Side-chain swaps in a nanobody against a YbaK domain protein

The surface covered by the binder spans strands, helices and loops of a YbaK/aminoacyl-tRNA synthetase-associated domain-containing protein from an uncultured bacterium. The binder is a nanobody, with binding loops CDR1, CDR2 and CDR3. All structures and all changes in binding are computed, and none has been checked by experiment.

Target: MSDNHLRIKSILEELSIRFEEIEHEINHTCEESKKFRDDQWLVWLWSKNIVFHCKWKFYLVVTHWDKQIKARNFKKVFWSKDIRFASQEEITPIIGSMIWSIPPFGFLDNEIMIFVDAEIFKHGFFIFNPSIPTRSIRIPSRELKRIYWSLENEVRYFMHEDEKFEILSDSDVAEQIPYN

Starting nanobody: QVQLQESGGGLVQAGGSLRLSCAASGHTSDIYAMGWFRQAPGKEREFVGAIEWETDYPSYADSVKDRFTISRDNAKNTVYLEMNNLKPEDTAVYYCAALSADSFTVSRGGAGIYWGQGTQVTVSS

The predicted pose of the binder on its target:
């Protein structure tokens, strides 16, 4: 059981967030993994968590599996062309997970800035690996806002629709991602 | 707690269409999702499609994507599966299923999932 897994469950318990955790196999292709999870009724919005590197800092992007997130979407935010995916060698000491099981929270590093896709909140549930590829956790998606509010990391929300990419202001977040 | 009743199964020719219905009764206020699974003879039960109750967001198995449509009637606690361009490999018993809120607190597989009795769909070639 990874340290991240323990921290994730501790955070969920401290915030009194109900969750379901299911154990499953990992020796599948991406498509086979979806079928296996679907057959366990672990459907809905599966997380895709990507770490970028820019100007000696790391950034986590939290979105869902069927979305394509491109580095160029963030070039405007960072005023830099030197944005790239982080390597496994870089992710291991910072997050403590394999690239395929990066969790959306629960890692110790509080310097990583987190960008969260607001589309996640249009769905009732969010499903993610808690740094253990044989485990999946399902939470009500609205609880992610409470979780991120409790973290020391800087968190921003974004919209990405019809090739338009926008970082949401605090007022847009309050309006578009209501607490209930 | 929750009772699920399927209807609409039957025999159909390949390329044809069927519409399945599933009505939920009992303590339906805790339902967050409803959907369909199927089981062919000699095979394990497999996911077909589901709809999330608050958002009407659907999800489909890859094998039925673009051929099947899941929808619901907000007033009747009823979910529908519209099956088009049916193939012999779609032959199976189709089960309605519901995911309740109490499944959030159970770490055991299957707890908090309610099942219907099933309805037979047979697609002849």
């Amino acid at each position: 059981m990874s340290d991240n897994h323990l921290r994730i469950k501790s955070i969920l318990e401290e915030l009194s967030i109900r969750f379901e955790e299911i154990e499953h196999e990992i020796n599948h292709t991406c498509e086979e993994s979806k079928k296996f999870r679907d057959d366990q009724w672990l459907v809905w919005l599966w997380s895709k968590n990507i770490v970028f590197h820019c100007k000696w800092k790391f950034y986590l992007v939290v979105t869902h599996w069927d979305k394509q997130i491109k580095a160029r979407n963030f070039k405007k935010v960072f005023w830099s062309k030197d944005i790239r995916f982080a390597s496994q060698e870089e992710i291991t000491p910072i997050i403590g997970s394999m690239i395929w099981s990066i969790p959306p929270f629960g890692f110790l590093d509080n310097e990583i800035m987190i960008f969260v896709d607001a589309e996640i909140f249009k769905h009732g549930f969010f499903i993610f690996n808690p740094s253990i590829p044989t485990r999946s956790i399902r939470i009500p998606s609205r609880e992610l806002k409470r979780i991120y509010w409790s973290l020391e990391n800087e968190v921003r929300y974004f919209m990405h629709e019809d090739e338009k990419f926008e970082i949401l202001s605090d007022s847009d977040v309050a309006e578009q991602i209501p607490y209930n | 707690q929750v009772q699920l009743q399927e209807s609409g199964g039957g025999l159909v020719q390949a390329g044809g269409s069927l519409r399945l219905s599933c009505a939920a009764s009992g303590h339906t206020s805790d339902i967050y999702a409803m959907g369909w699974f199927r089981q062919a003879p000699g095979k394990e039960r497999e996911f077909v499609g589901a709809i999330e109750w608050e958002t009407d967001y659907p999800s489909y198995a890859d094998s039925v994507k673009d051929r099947f449509t899941i929808s619901r009637d907000n007033a009747k606690n009823t979910v529908y599966l519209e099956m088009n361009n049916l193939k012999p490999e779609d032959t199976a018993v189709y089960y309605c299923a519901a995911l309740s809120a109490d499944s959030f607190t159970v770490s055991r597989g299957g707890a908090g999932i309610y099942w219907g009795q099933g309805t037979q769909v047979t697609v002849s070639s």

Numbering is sequential along each chain, with no antibody scheme. Each step makes swaps in the parent sequence, the best binder up to that point. Residues are the binder's unless assigned to the target.

Step 1. Y57->I in CDR2 accompanies L99->Y and S103->Y in CDR3. The starting design has no reliable placement on the target, so the old residues have no assignable partners. The predicted interaction loses strength, and the parent sequence stays. The variant is also unplaced, leaving no contacts to explain the result.

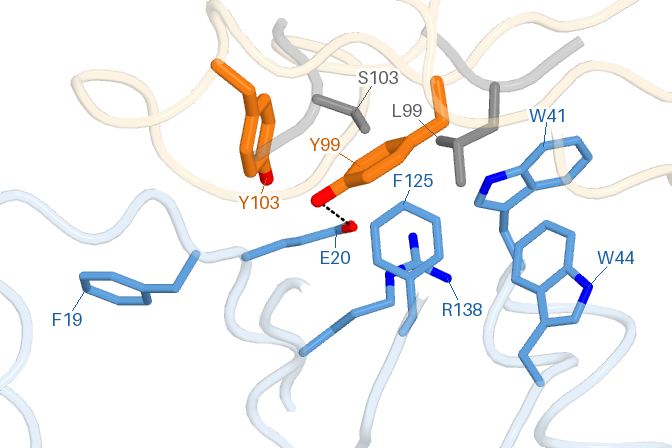
L99->Y and S103->Y near target F19, E20, W41 and W44, with old side chains in gray, new ones in orange and target residues in blue. In every panel, a dashed line is a polar contact in that particular model; the text goes by what most predictions agree on, which may be fewer bonds.

Step 2. A101->F enlarges a CDR3 residue that has no defined partner. The swap is predicted to make the nanobody bind better and is carried forward. The complex now has a credible pose, with F101 against target R18 and F19. The ring probably supplies an anchor that a methyl group cannot, meeting both an aromatic neighbor and the long arginine side chain.

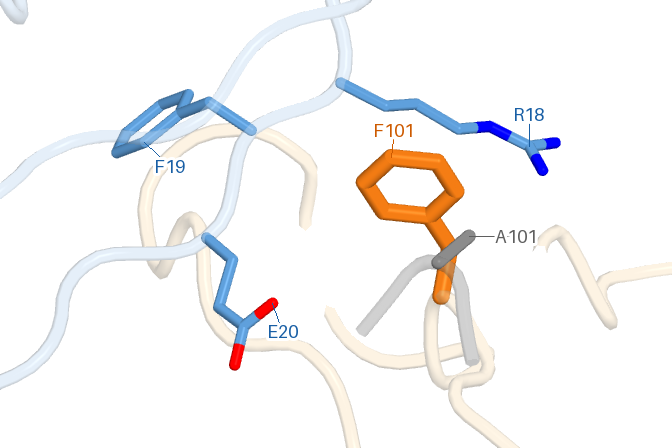
A101->F with target R18, F19 and E20, the old binder overlaid on the new pose.

Step 3. E52->M replaces a CDR2 glutamate resting against target W44 and F125. The variant is predicted to be less able to bind and is dropped. Its placement becomes uncertain. Although methionine might seem a natural match for aromatic rings, the result suggests that the carboxylate or the shape of glutamate matters here.

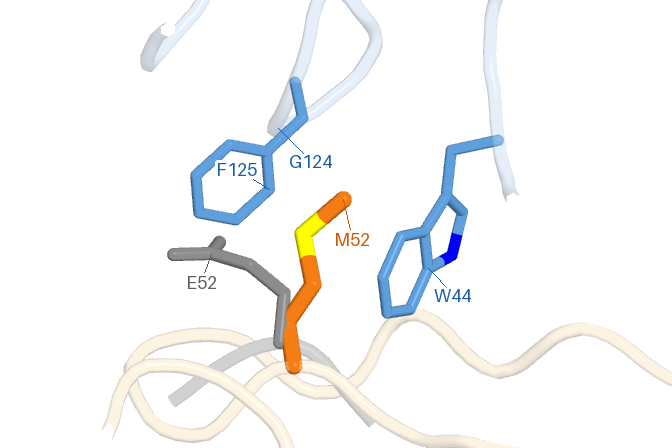
E52->M with target W44, G124 and F125.

Step 4. E54->Q in CDR2 joins G109->K and A111->H in CDR3. E54 forms a salt bridge with target R142, G109 has a main-chain hydrogen bond with target E20, and A111 lies against that same glutamate. Introducing the swaps leaves predicted binding about the same, and the parent sequence stays. None of the new residues holds a lasting contact, but S107 gains a hydrogen bond to target E20, which may offset the losses.

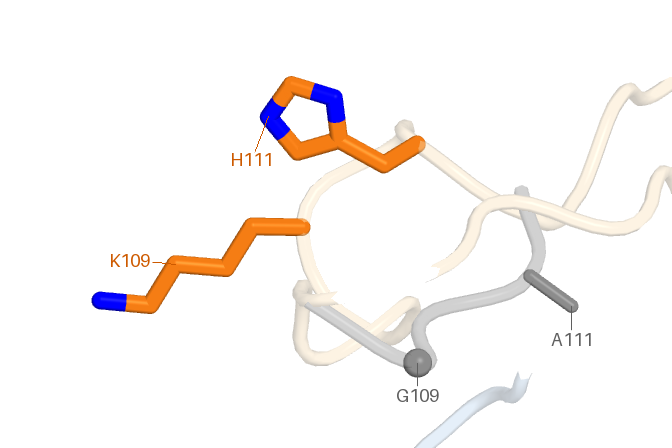
G109->K and A111->H, the old binder overlaid on the new pose, with no target residue near enough to draw.

Step 5. D30->R reverses a CDR1 charge paired with target R18, while V106->N alters a CDR3 residue with no consistent partner. The computed outcome is negative for binding, and both are discarded. No reliable pose remains. Repulsion between the arginines is plausible, though the asparagine may contribute.

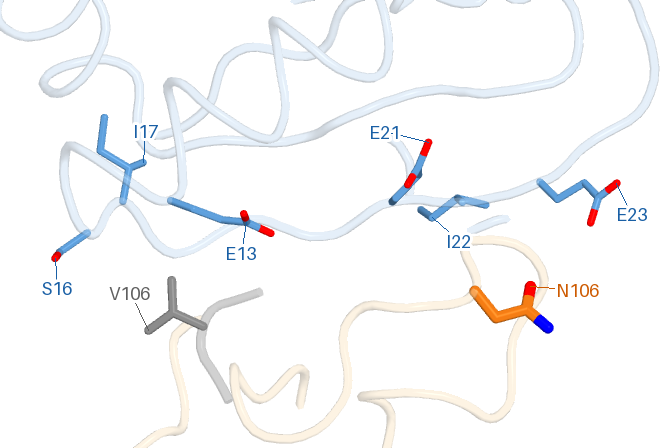
V106->N with target E21, I22 and E23, the variant overlaid on the earlier pose.

Step 6. G35->F, L99->F and G109->Y add rings in CDR1 and CDR3. G35 grazes target W41, L99 rests on it, and G109 bonds to the main chain of target E20. Predicted engagement is greatly reduced, so the set is dropped. The variant cannot be placed with confidence. Crowding around target W41 is one possible cause.

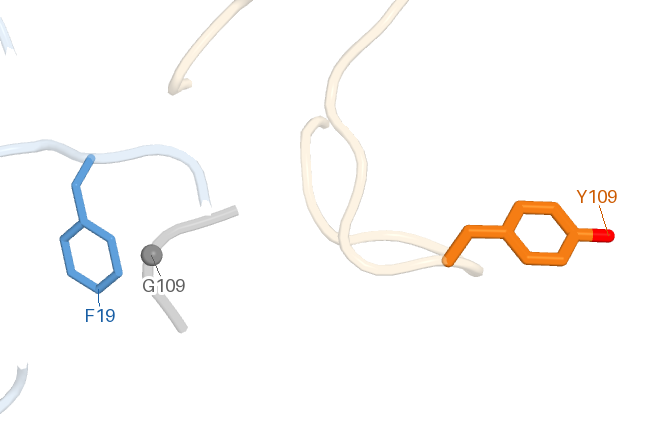
G109->Y with target F19, the variant overlaid on the earlier pose.

Step 7. T105->H changes a CDR3 residue that makes no persistent contact. The predicted interaction keeps roughly its strength, and the parent sequence stays. Histidine finds no stable partner either, and S59 loses its contact with target W44. Position 105 appears to contribute little.

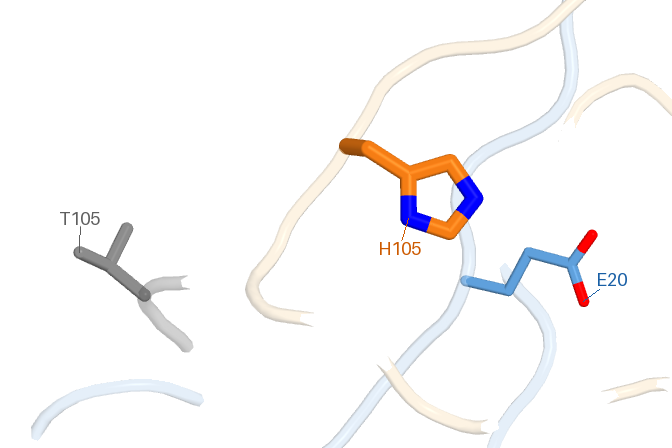
T105->H with target E20, the old binder overlaid on the new pose.

Step 8. I51->T in CDR2 comes with L99->A and F104->Y in CDR3. I51 brushes target W44, L99 lies against target W41, and F104 has no regular partner. Together they are predicted to make the nanobody bind better, and all are kept. T51 and A99 retain the old contacts, while Y104 reaches target F19. Elsewhere, Y32 gains a hydrogen bond to target W41 and V106 meets target E21, while A97 leaves target W41. A smaller residue 99 may let the tryptophan settle, consistent with steps 1 and 6, but no swap is isolated.

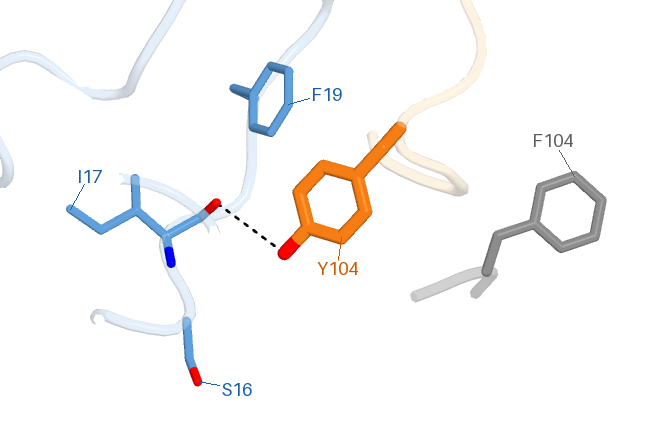
F104->Y with target S16, I17 and F19, the old binder overlaid on the new pose.

Step 9. Y57->M is paired with S103->A. Y57 contacts target W44 and H123 and has a backbone hydrogen bond to the tryptophan, while S103 skims target F19. The variant is expected to be better able to bind and becomes the parent sequence. M57 keeps only the hydrogen bond, A103 has no firm contact here, and Y104 leaves target F19. G109 gains a main-chain bond with target E23, so the benefit may come from a repositioned CDR3.

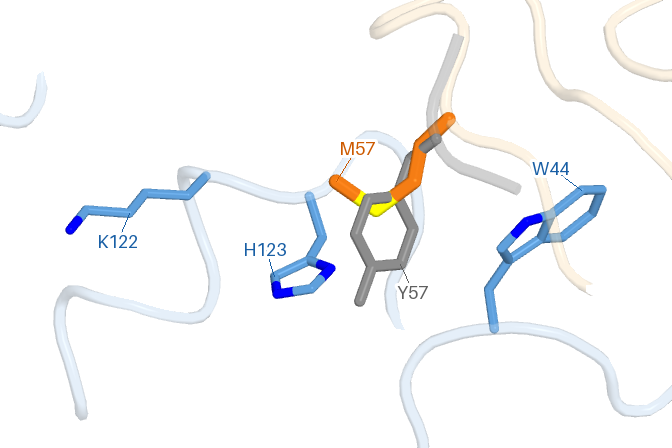
Y57->M with target W44, K122 and H123.

Step 10. A33->M, A50->V and G109->D enlarge a residue in each loop. Both alanines sit against target W41 and W44, and G109 bonds to the main chain of target E23. Introducing them sharply lowers predicted binding, and none is kept. The pose becomes unreliable. The tryptophans may leave room for little more than methyl groups, and aspartate may be repelled by the target's glutamates.

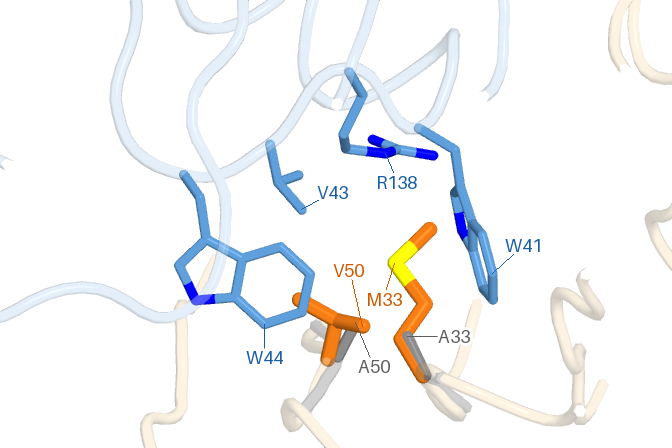
A33->M and A50->V with target W41, V43, W44 and R138.

Step 11. T105->H, V106->I and G110->A all fall in CDR3. T105 grazes target E21, V106 rests on target E21, E23 and R135, and G110 lightly touches target Q40 and W41. The computed outcome is positive for binding, and all are carried forward. H105 and I106 keep the same partners, and A110 adds a faint contact with target D39. Isoleucine may better cover the nonpolar stems of the charged side chains, though this step cannot apportion the gain.

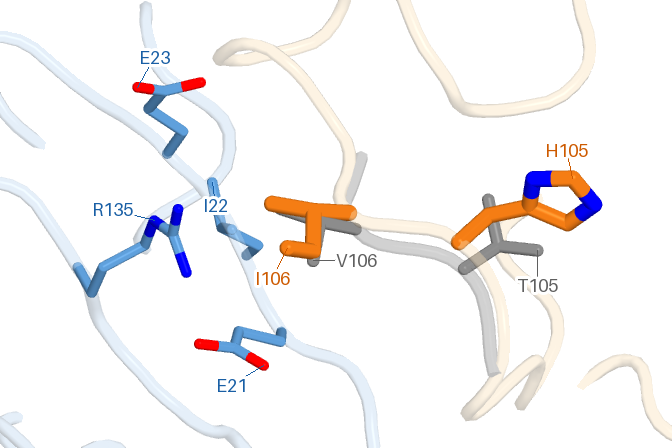
V106->I and T105->H with target E21, I22, E23 and R135.

Step 12. D30->V, T51->V and I106->T touch all three loops. D30 pairs with target R18, T51 brushes target W44, and I106 covers target E21, E23 and R135. Predicted engagement falls far below that of the parent sequence, which stays. No trustworthy pose is found. Losing the charge at 30 and nonpolar bulk at 106 could each be responsible.

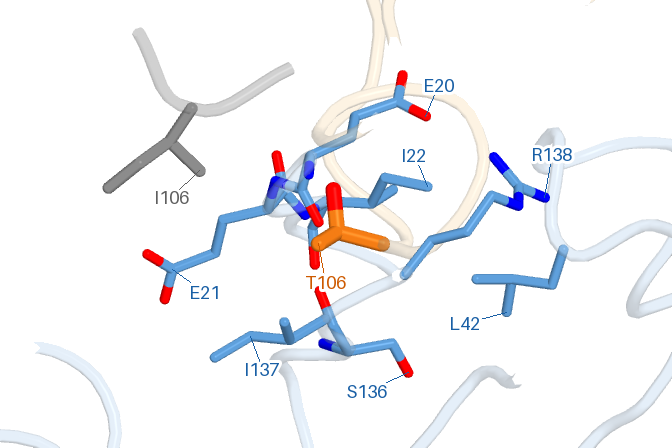
I106->T with target E20, E21, I22 and R138, the variant overlaid on the earlier pose.

Step 13. I106->V alone shortens the side chain lying across target E21, E23 and R135. The predicted interaction loses strength, so isoleucine stays. Valine misses target E23, and E54 slips off target G124 and F125. New contacts from F47 to target W41 and from S107 to the backbone of target E21 evidently do not compensate. This supports a role for isoleucine's extra carbon in step 11.

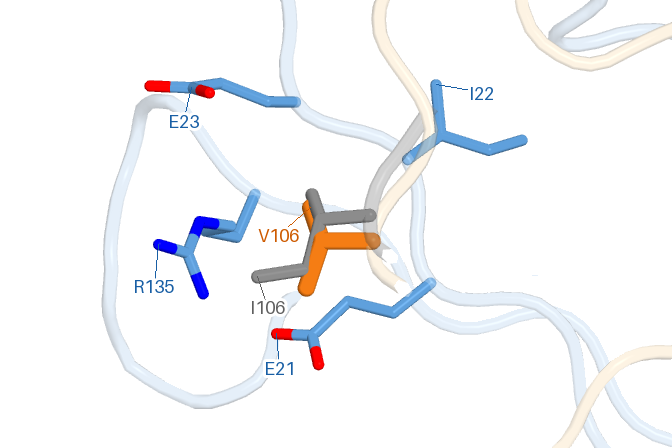
I106->V with target E21, I22, E23 and R135.

Step 14. A33->Q accompanies R108->H and A110->Y. A33 sits against target W41 and W44, R108 skims target E23, and A110 skims target D39, Q40 and W41. The swaps are predicted to make the nanobody bind far worse and are dropped. Its position is no longer well defined. As in step 10, enlarging residue 33 may crowd the tryptophans, and tyrosine at 110 could do likewise.

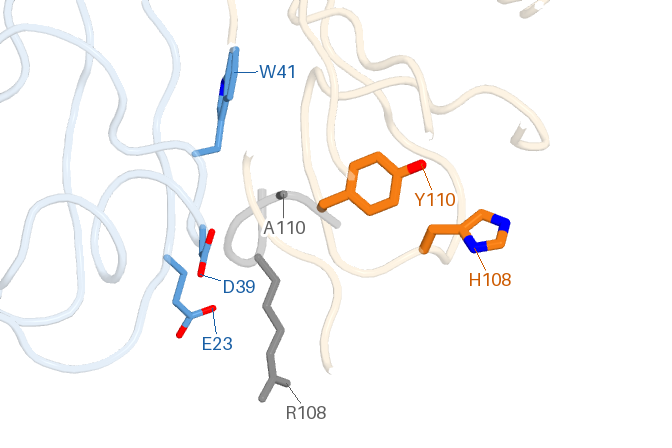
R108->H and A110->Y with target E23, D39 and W41, the variant overlaid on the earlier pose.

Step 15. D30->E lengthens the acid paired with target R18, and S59->A removes a hydroxyl beside target W44. The variant is expected to be much less able to bind and is discarded. Both new residues keep their partners. F47 gains target W41 and E52 bonds to the backbone of target G124, while A103 loses a contact with target F19 and I106 one with target R135. These shifts do not readily explain so large a loss.

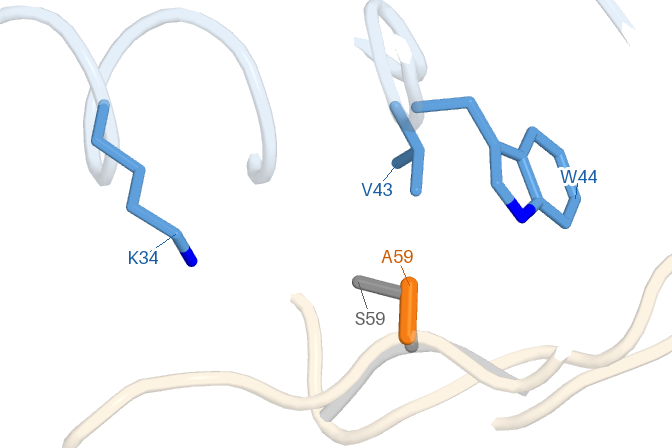
S59->A with target K34, V43 and W44.

Step 16. E52->L is combined with S107->T. E52 lies against target W44 and F125, and S107 forms main-chain hydrogen bonds with target E21 and E23. Introducing the pair greatly lowers predicted binding, and the parent sequence stays. The variant has no dependable pose. Leucine may repeat the problem of a nonpolar residue 52 seen in step 3, while branching at 107 may disturb the backbone pairing.

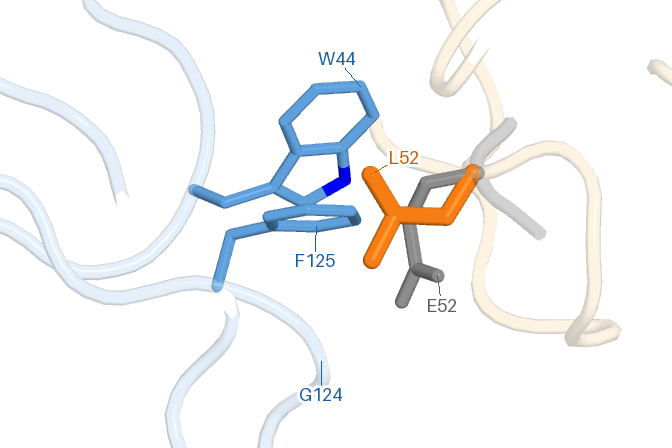
E52->L with target W44, G124 and F125, the variant overlaid on the earlier pose.

Step 17. Y32->V in CDR1 comes with S107->L. Y32 hydrogen-bonds to target E20, W41 and R138 and rests against target E20, F125 and R138, while S107 pairs with the target backbone. The computed outcome is strongly negative for binding, and neither is kept. Placement is again uncertain. Valine lacks tyrosine's reach and hydroxyl, a likely cost, although leucine may share the blame.

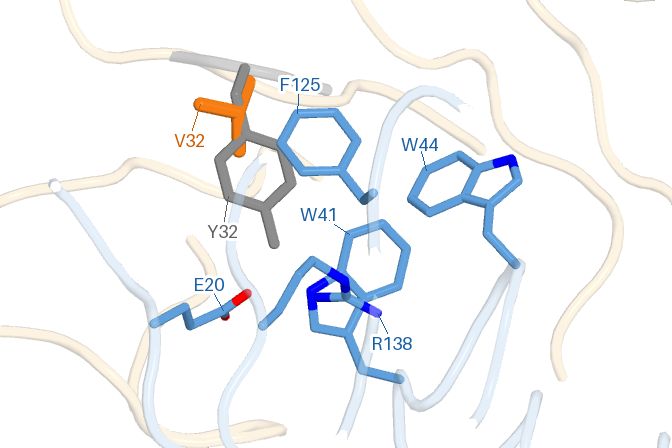
Y32->V with target E20, W41, F125 and R138, the variant overlaid on the earlier pose.

Step 18. Y32->S shortens that same tyrosine, and G109->T replaces the glycine bonded to the main chain of target E23. Predicted engagement is much reduced, and the parent sequence stays. The pose shifts, S32 retains only target F125, and T109 has no stable contact. A33 also loses target W41, and E54 loses target G124 and F125. A hydroxyl without the ring probably cannot reach tyrosine's polar partners, though the swaps are not separated.

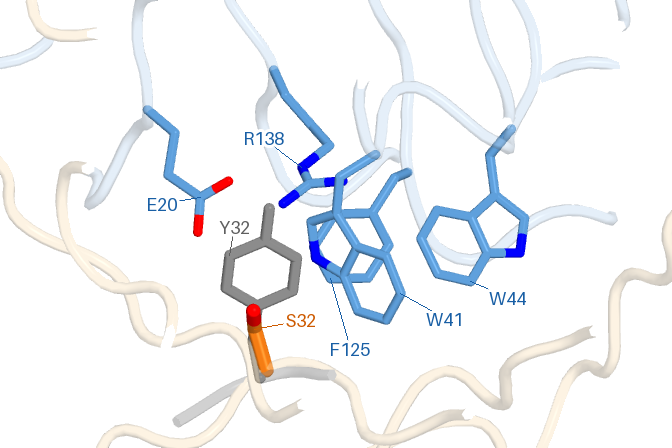
Y32->S with target E20, W41, W44, F125 and R138.

The best design is that of step 11, which combines I51->T, Y57->M, L99->A, A101->F, S103->A, F104->Y, T105->H, V106->I and G110->A. It has a confidently modelled interface and is predicted to bind far better than the start.

Final nanobody: QVQLQESGGGLVQAGGSLRLSCAASGHTSDIYAMGWFRQAPGKEREFVGATEWETDMPSYADSVKDRFTISRDNAKNTVYLEMNNLKPEDTAVYYCAAASFDAYHISRGAAGIYWGQGTQVTVSS

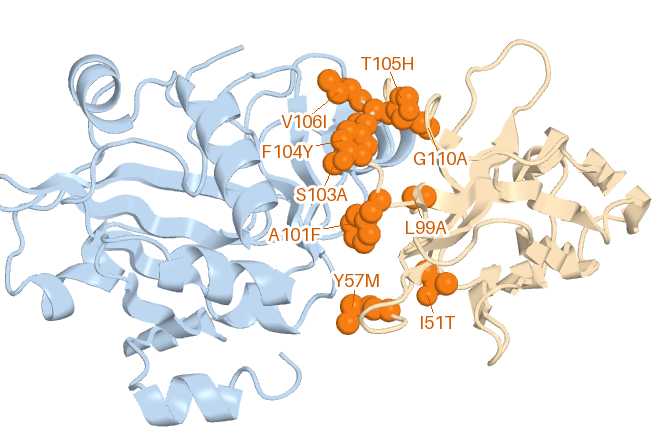
The final complex, with the target in pale blue, the binder in pale orange and side chains that differ from the start as orange spheres.

Against this target, the predictions favor an aromatic ring at binder position 101, where phenylalanine meets target R18, F19, F125 and P140. They also favor isoleucine over valine at 106, across target E21, E23 and R135, and glutamate over methionine at 52, beside target W44 and F125. Single swaps support each of these choices.

The remaining preferences rest on combined swaps and modelled contacts. Y32 links target E20, W41 and R138, and small residues at 33, 50 and 99 accommodate the target's tryptophans. S107 and G109 pair with the target backbone at E21 and E23. D30 forms a salt bridge with target R18 and E54 with target R142, although the latter was lost in step 4 without a net predicted cost. The framework contributes too, with F37 against target D39 and W41, F47 against target D38 and V43, and E46 paired with target K35.

The predictions disfavor added bulk around target W41 and W44, a nonpolar residue at 52, and a shorter side chain at 32 or 106. They also argue for leaving D30, S107 and the backbone-paired G109 alone, with the caveat that each was only changed alongside other residues.